Nanobody designs against a Lachnospiraceae nucleotidyltransferase domain protein

Target: MAKNKKDIEEKNSVPVTIKMLLDQYTEILRKIYGSHLKTVILYGSYARGDYKADSDIDIMILLDLSDIDIKQYRHELSEETFDFNMDHDLDIKPIAKSQQHFQNWVDVYPFYANVKREGVKLFDAV

Starting nanobody: QVQLQESGGGLVQAGGSLRVSCAASGRTSSILAMAWFRQAPGKEREFLAAMLRDGTPEYGDSVRGRFTISRDYAKNSVDLQLDGLRPEDTAVYYCAAEVDDDDDDYIDLEEYWGQGTQVTVSS

Structure prediction before any mutation:
Amino acid sequence: MAKNKKDIEEKNSVPVTIKMLLDQYTEILRKIYGSHLKTVILYGSYARGDYKADSDIDIMILLDLSDIDIKQYRHELSEETFDFNMDHDLDIKPIAKSQQHFQNWVDVYPFYANVKREGVKLFDAV
Amino acid sequence: QVQLQESGGGLVQAGGSLRVSCAASGRTSSILAMAWFRQAPGKEREFLAAMLRDGTPEYGDSVRGRFTISRDYAKNSVDLQLDGLRPEDTAVYYCAAEVDDDDDDYIDLEEYWGQGTQVTVSS
């Protein structure tokens, strides 16, 4: 008998298997972006611990590129993310954004402020 | 697309005041926030103030109490009143907008910048 989805909403730590898969996904991102990859942040319900079985896995990717240049990678990111999601039965939703753009608005725009406040860094270049 | 045009810069003596304005055109209904920044020669760009779509103002620490952001609905502009100006306030003042694109299923925020307006404060 399936459990009620609301019972899963209670604040749970990220399952170990999901964390291991997100580390693998982060390595894919490092292959796509190389040295341009600066920060990978898990945010949303998985970062807060109130995810449900059908929740998206929300990922912010911060790059030392302009937003225009980032668009040149969109097909590769989309293909790799689609394949990874299908292989592992996940629903990762990445957003790739200029690090400088994020920093310009992080203290002002509520969405970015929430990512900063609740986010868990999966990768952080020195 | 959104276009931003600053106006109101100029030369003013220390202790004086100036009002800079940012008029937005194009797909202005997609604007989520408008903000003022400045950049002095040899310095990093500095956040001054922002106006969210709901009318909420935000201020940078360095200018709190001296600068006031407001919206002029008649001109469809976001203005920054610069009071108590000092020589160190000399900079190019830039307007910027954070914009949601047309894709309802995708959060893809874009920033747009004006050309900037020079403010020079003489001692």

The site on the target comprised helix residues K71, H101, N104, W105, F111 and Y112, strand residues I95 and K97, and loop residues D107, V108 and Y109. CDR3 supplied most of the starting contacts, helped by CDR1, CDR2 and the framework. Numbering is sequential along each chain, with no antibody scheme. All structures and binding effects are model predictions, and experiments might disagree. Each design was compared with its parent, the best design up to that point.

1. E98L replaced a CDR3 glutamate that hydrogen-bonded to target H101 and Y112 and lay against H101 and W105. Predicted affinity increased, and this became the parent. The leucine packed on target W105 and Y109, while binder E111 gained a hydrogen bond to H101. These aromatic surroundings probably suited a hydrocarbon better than a partly buried charge.

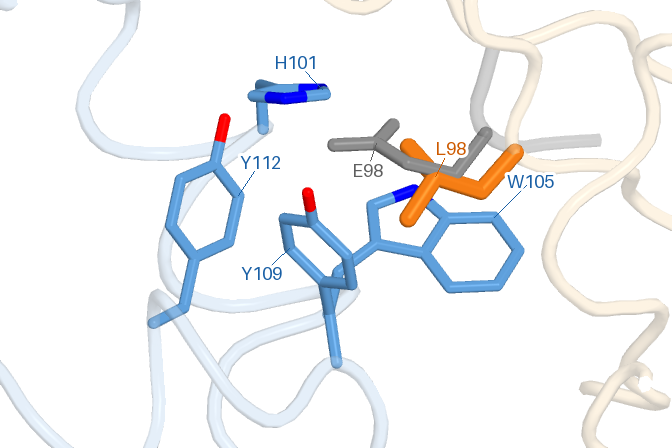
E98L with target H101, W105, Y109 and Y112; close-ups show the old side chain gray, the new one orange and target residues blue. Only one of the repeated predictions is pictured each time, with dashes for its possible hydrogen bonds; the discussion ignores those that don't recur across predictions.

2. L32F/A50N changed a CDR1 leucine resting on target Y109 and a CDR2 alanine touching target V108. The design was predicted to bind far worse. It could not be placed reliably on the target. Either larger side chain may have crowded the target loop.

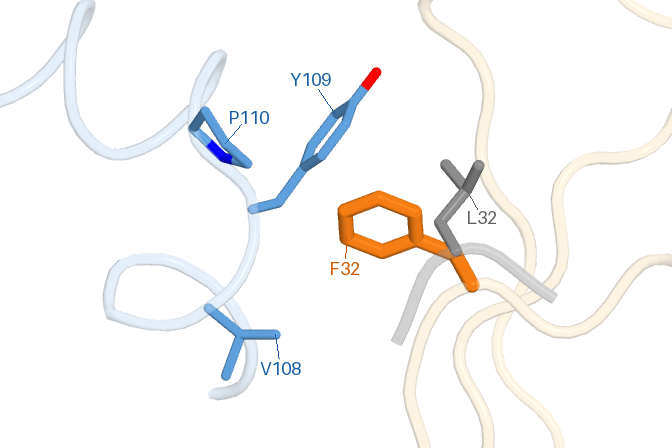
L32F with target V108, Y109 and P110.

3. L98H put histidine in place of the leucine against target W105 and Y109. Predicted affinity fell sharply, and no dependable binding mode emerged. A rigid, polar ring may have been a poor substitute in this nonpolar contact.

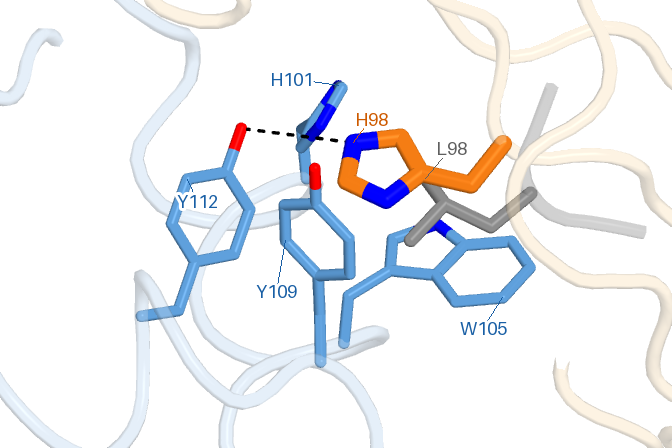
L98H with target H101, W105, Y109 and Y112.

4. A96W/L109A altered two CDR3 residues: the alanine touched target W105, and the leucine packed on target Y109 with its backbone hydrogen-bonded to K97. Predicted binding was much weaker, and the complex was too uncertain to inspect. The tryptophan may not have fitted, or the new alanine may have left a gap.

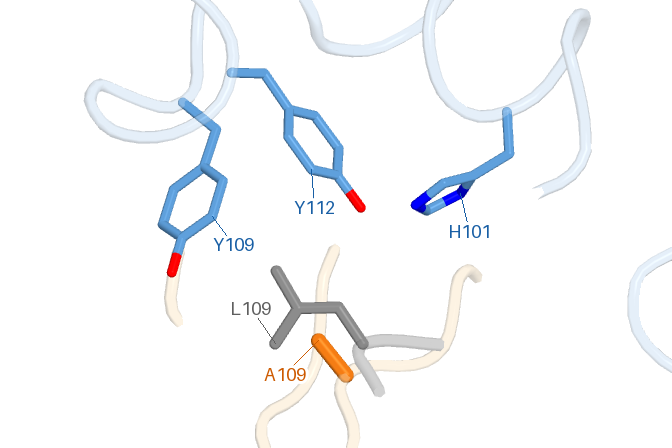
L109A, overlaid on the parent's pose, with target H101, Y109 and Y112.

5. E111F replaced the CDR3 glutamate that hydrogen-bonded to target H101, N104 and W105 and packed on both rings. The result was a large decrease in predicted affinity, with no trustworthy pose. Phenylalanine's bulk and inability to make those bonds were plausible causes.

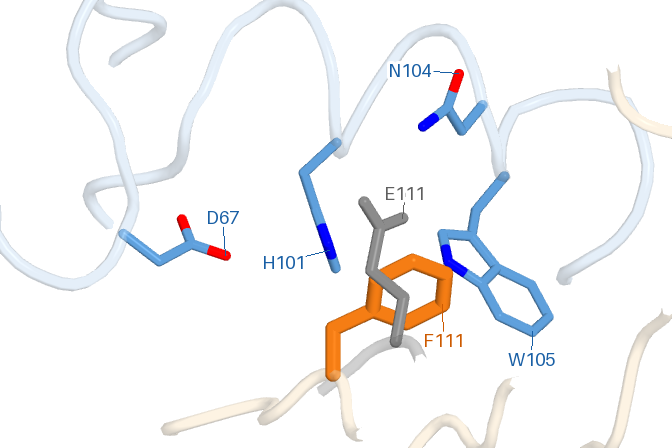
E111F with target D67, H101, N104 and W105.

6. D100L/L109V combined mutations at a CDR3 aspartate with no lasting target contact and at the leucine engaging target K97 and Y109. This design was predicted to bind better, and both mutations were carried forward. Binder V109 kept the backbone bond and the packing, while L100 stayed off the target. The contacts did not explain the gain or show which mutation produced it.

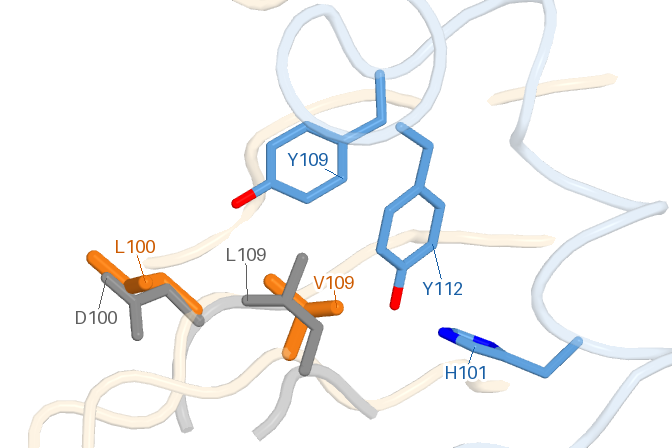
D100L/L109V with target H101, Y109 and Y112.

7. L98H, now on the new parent, again replaced the leucine against target W105 and Y109. Predicted affinity decreased. The histidine hydrogen-bonded to target H101 and packed on H101, W105, Y109 and Y112. However, binder E111 lost its bond to H101, and binder L52 lost contact with target V108. The added contacts apparently did not repay these losses and the burial of a polar ring.

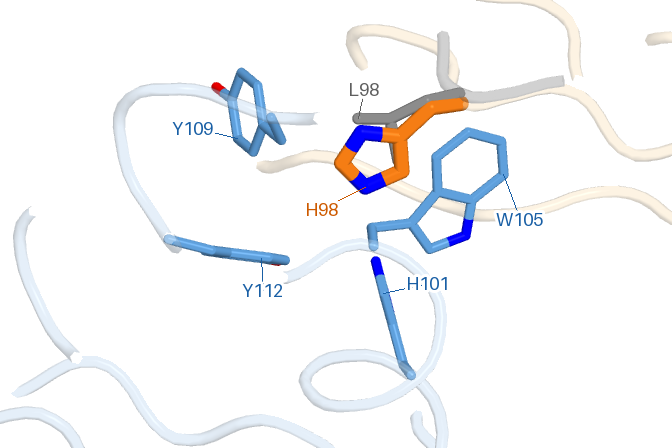
L98H with target H101, W105, Y109 and Y112.

8. A50T enlarged the CDR2 alanine facing target V108. The design was predicted to bind worse. Threonine still touched V108 but found no new partner, suggesting little room for a branched side chain.

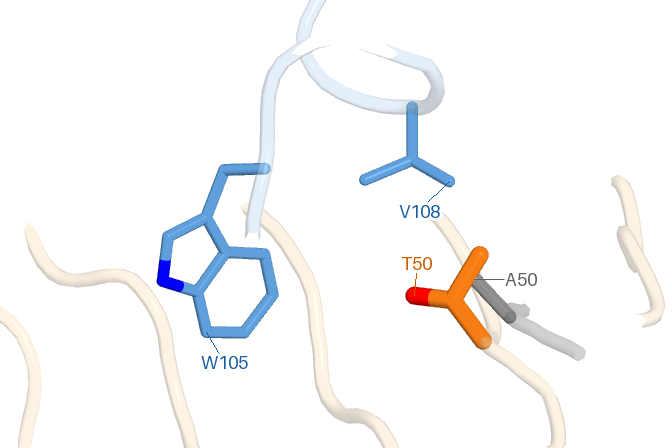
A50T with target W105 and V108.

9. A50S/E111M changed that same alanine and the glutamate bonded to target H101, N104 and W105. Predicted affinity dropped steeply, and the nanobody's placement became uncertain. Losing the glutamate's polar contacts would fit design 5, but the serine could also have contributed.

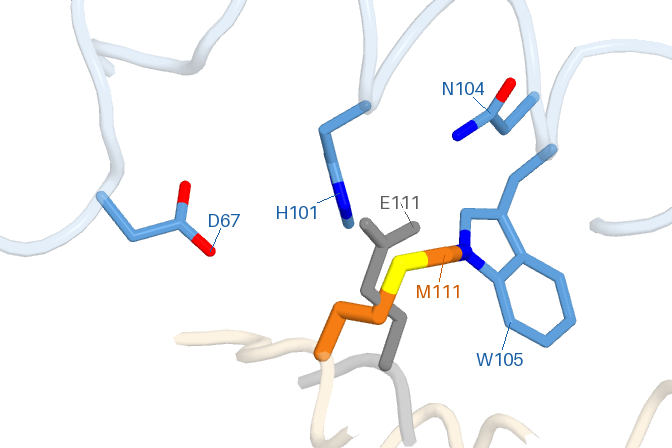
E111M with target D67, H101, N104 and W105.

10. E58V/Y106P replaced a CDR2 glutamate that only grazed target D107 and a CDR3 tyrosine with no consistent contact. Predicted affinity rose, and the pair entered the parent. Binder V58 still only brushed D107, but P106 made a backbone hydrogen bond to target Y109, and binder I107 regained its starting contacts with target I95 and F111. Binder L52 no longer packed on target V108, and binder D108 lost its salt bridge to target K97. Proline may have shaped the loop favorably, or removing an acid near target D107 may have eased repulsion.

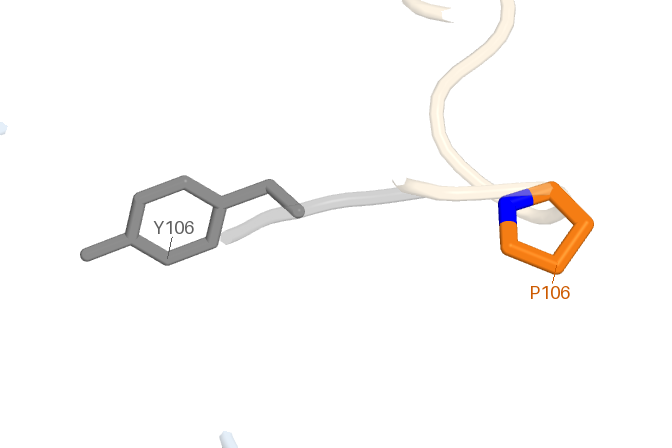
Y106P, with the old binder overlaid on the new pose and no target residue near enough to draw.

11. A50V placed valine where alanine met target V108. Predicted binding weakened. Valine kept that contact and binder D108 recovered its salt bridge to target K97, but binder P106 lost its backbone bond to target Y109. Since nonpolar valine fared poorly, as threonine had, size or branching was the likelier problem than polarity.

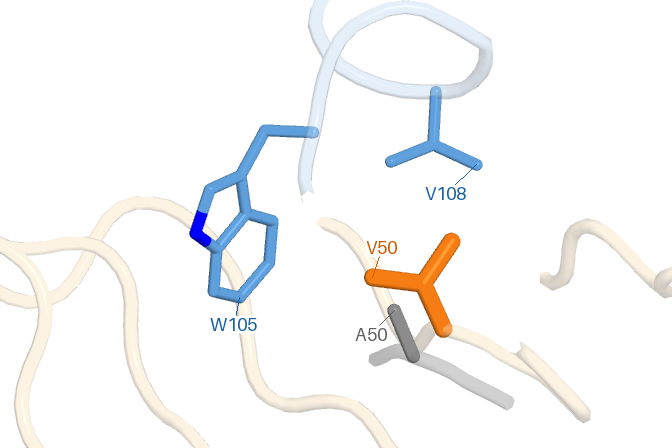
A50V with target W105 and V108.

12. D108N neutralized a CDR3 aspartate by then in only marginal contact with target K97. Predicted affinity was essentially unchanged, so the parent stayed. The asparagine found no stable partner, and binder L52 returned to target V108. The charge apparently contributed little in this parent.

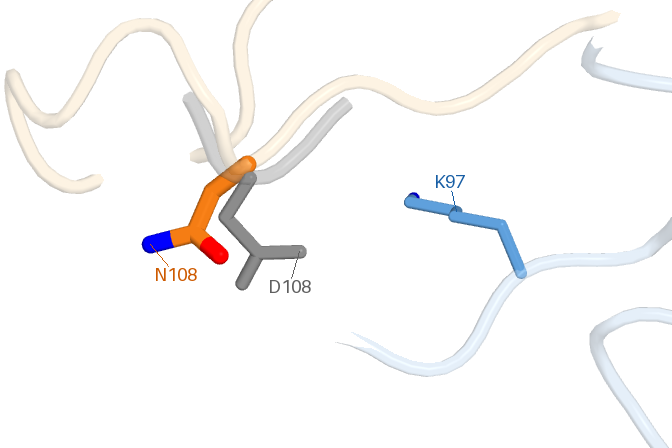
D108N with target K97.

13. I107G removed the CDR3 side chain lying on target I95 and F111. The design was predicted to bind better and became the parent. The glycine backbone hydrogen-bonded to target K97, and binder P106 now packed on target F111. Glycine's small size and flexibility probably let the loop settle closer.

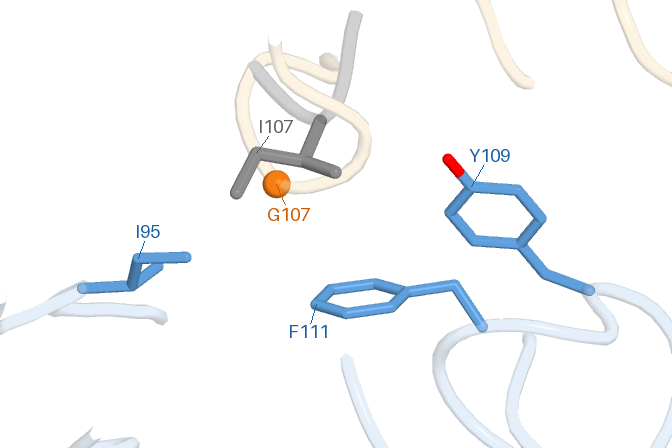
I107G with target I95, Y109 and F111.

14. E111S shortened the glutamate engaging target H101, N104 and W105. Predicted affinity stayed about the same, and the parent was retained. Serine kept the hydrogen bonds to H101 and W105, without the N104 bond or the packing. Together with design 5, this suggested that polar contact with the two rings mattered more than charge or length.

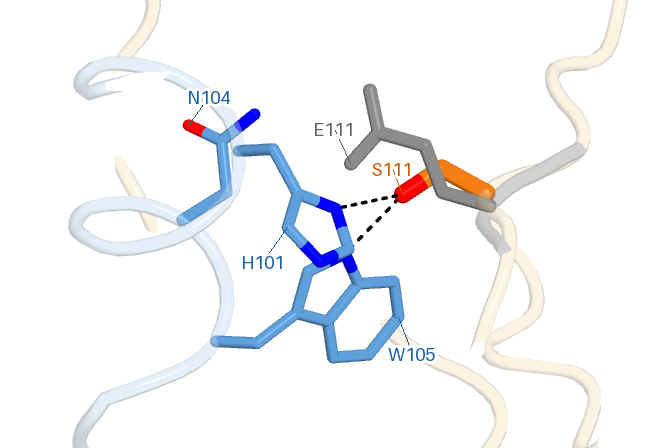
E111S with target H101, N104 and W105.

15. G107D added a side chain to the glycine whose backbone bonded to target K97. A decrease in predicted affinity followed. The aspartate lay against target I95 and formed no salt bridge with K97. The backbone bond disappeared, as did binder P106's contacts with target Y109 and F111, so the side chain probably displaced the loop.

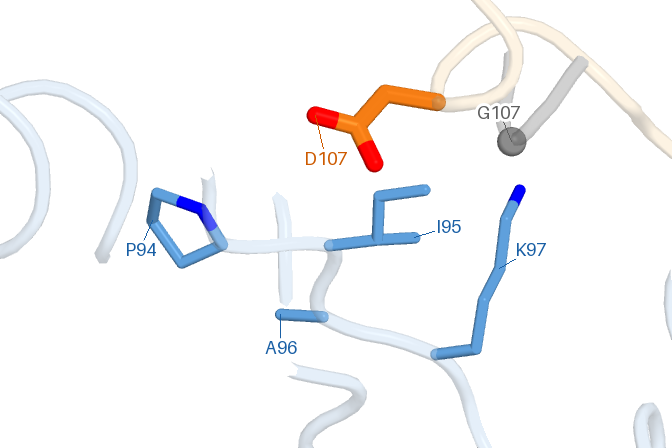
G107D, with the old binder overlaid on the new pose, beside target P94, I95, A96 and K97.

16. A35I enlarged the CDR1 alanine against target W105. This design was predicted to bind worse. Isoleucine touched both W105 and V108 on the target, and binder V58 also reached V108. The added contacts did not account for the loss, though crowding was a possible cause.

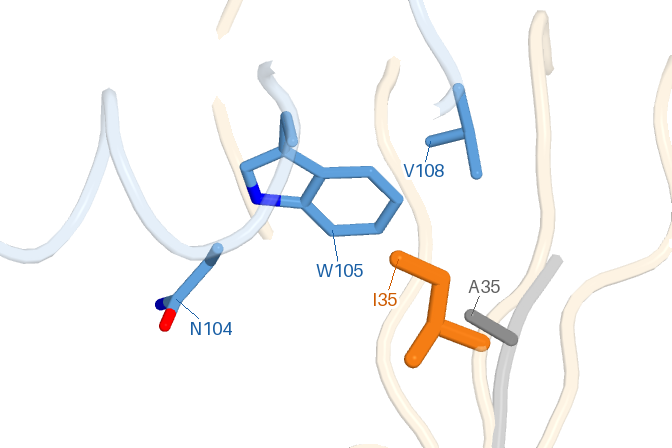
A35I with target N104, W105 and V108.

17. P106I/G107W replaced the proline engaging target Y109 and F111 and the glycine bonded to target K97. Predicted affinity decreased. The isoleucine scarcely reached Y109, the tryptophan packed on F111, and the backbone bonds from both positions were gone. Either mutation could have disturbed the loop's shape.

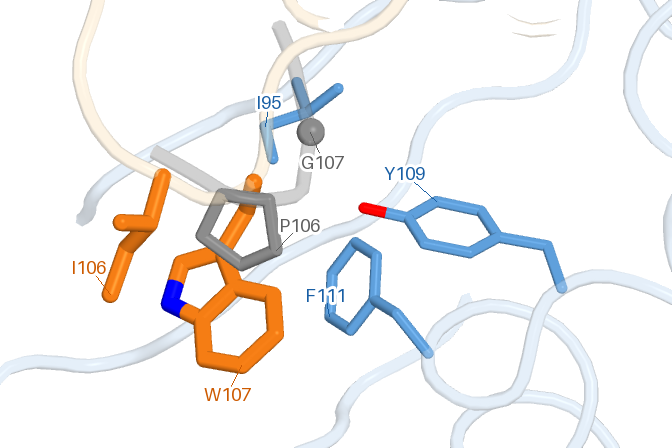
P106I/G107W with target I95, Y109 and F111.

Design 13, carrying E58V/E98L/D100L/Y106P/I107G/L109V, was the best overall. It was predicted to bind far better than the starting nanobody, with a confidently modelled interface.

Final nanobody: QVQLQESGGGLVQAGGSLRVSCAASGRTSSILAMAWFRQAPGKEREFLAAMLRDGTPVYGDSVRGRFTISRDYAKNSVDLQLDGLRPEDTAVYYCAALVLDDDDDPGDVEEYWGQGTQVTVSS

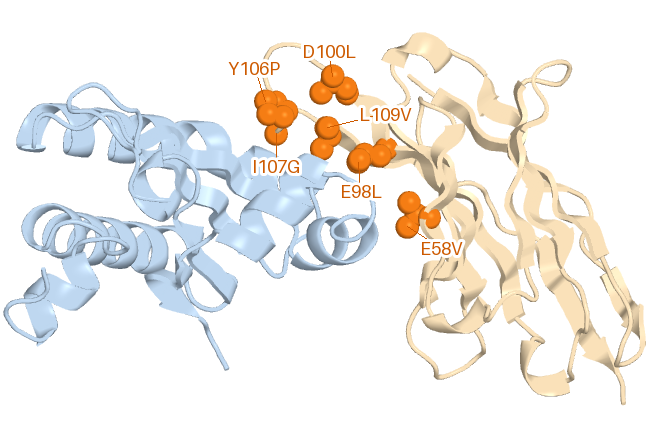
The final complex, target pale blue and binder pale orange, with side chains that differ from the start as orange spheres.

For this target, the predictions favored nonpolar packing around W105, V108 and Y109. At binder position 98, leucine was preferred to glutamate or histidine. Alanine was preferred at binder 35 and 50, where larger side chains lowered predicted affinity even as they kept or added contacts. Binder L32, F37, F47, L52 and A96 completed this surface, though none was tested alone.

In CDR3, the predictions favored backbone hydrogen bonds, from binder P106 to target Y109 and from binder G107 and V109 to target K97, with the proline resting on target F111. Binder 111 was best served by a polar side chain, glutamate or serine, reaching target H101 and W105. Binder E110's salt bridge to target K71 was present at both start and finish but went untested, while the charge at binder 108 appeared dispensable. The predictions argued against extra bulk at binder 35 and 50, phenylalanine at 111, and giving up the glycine at 107.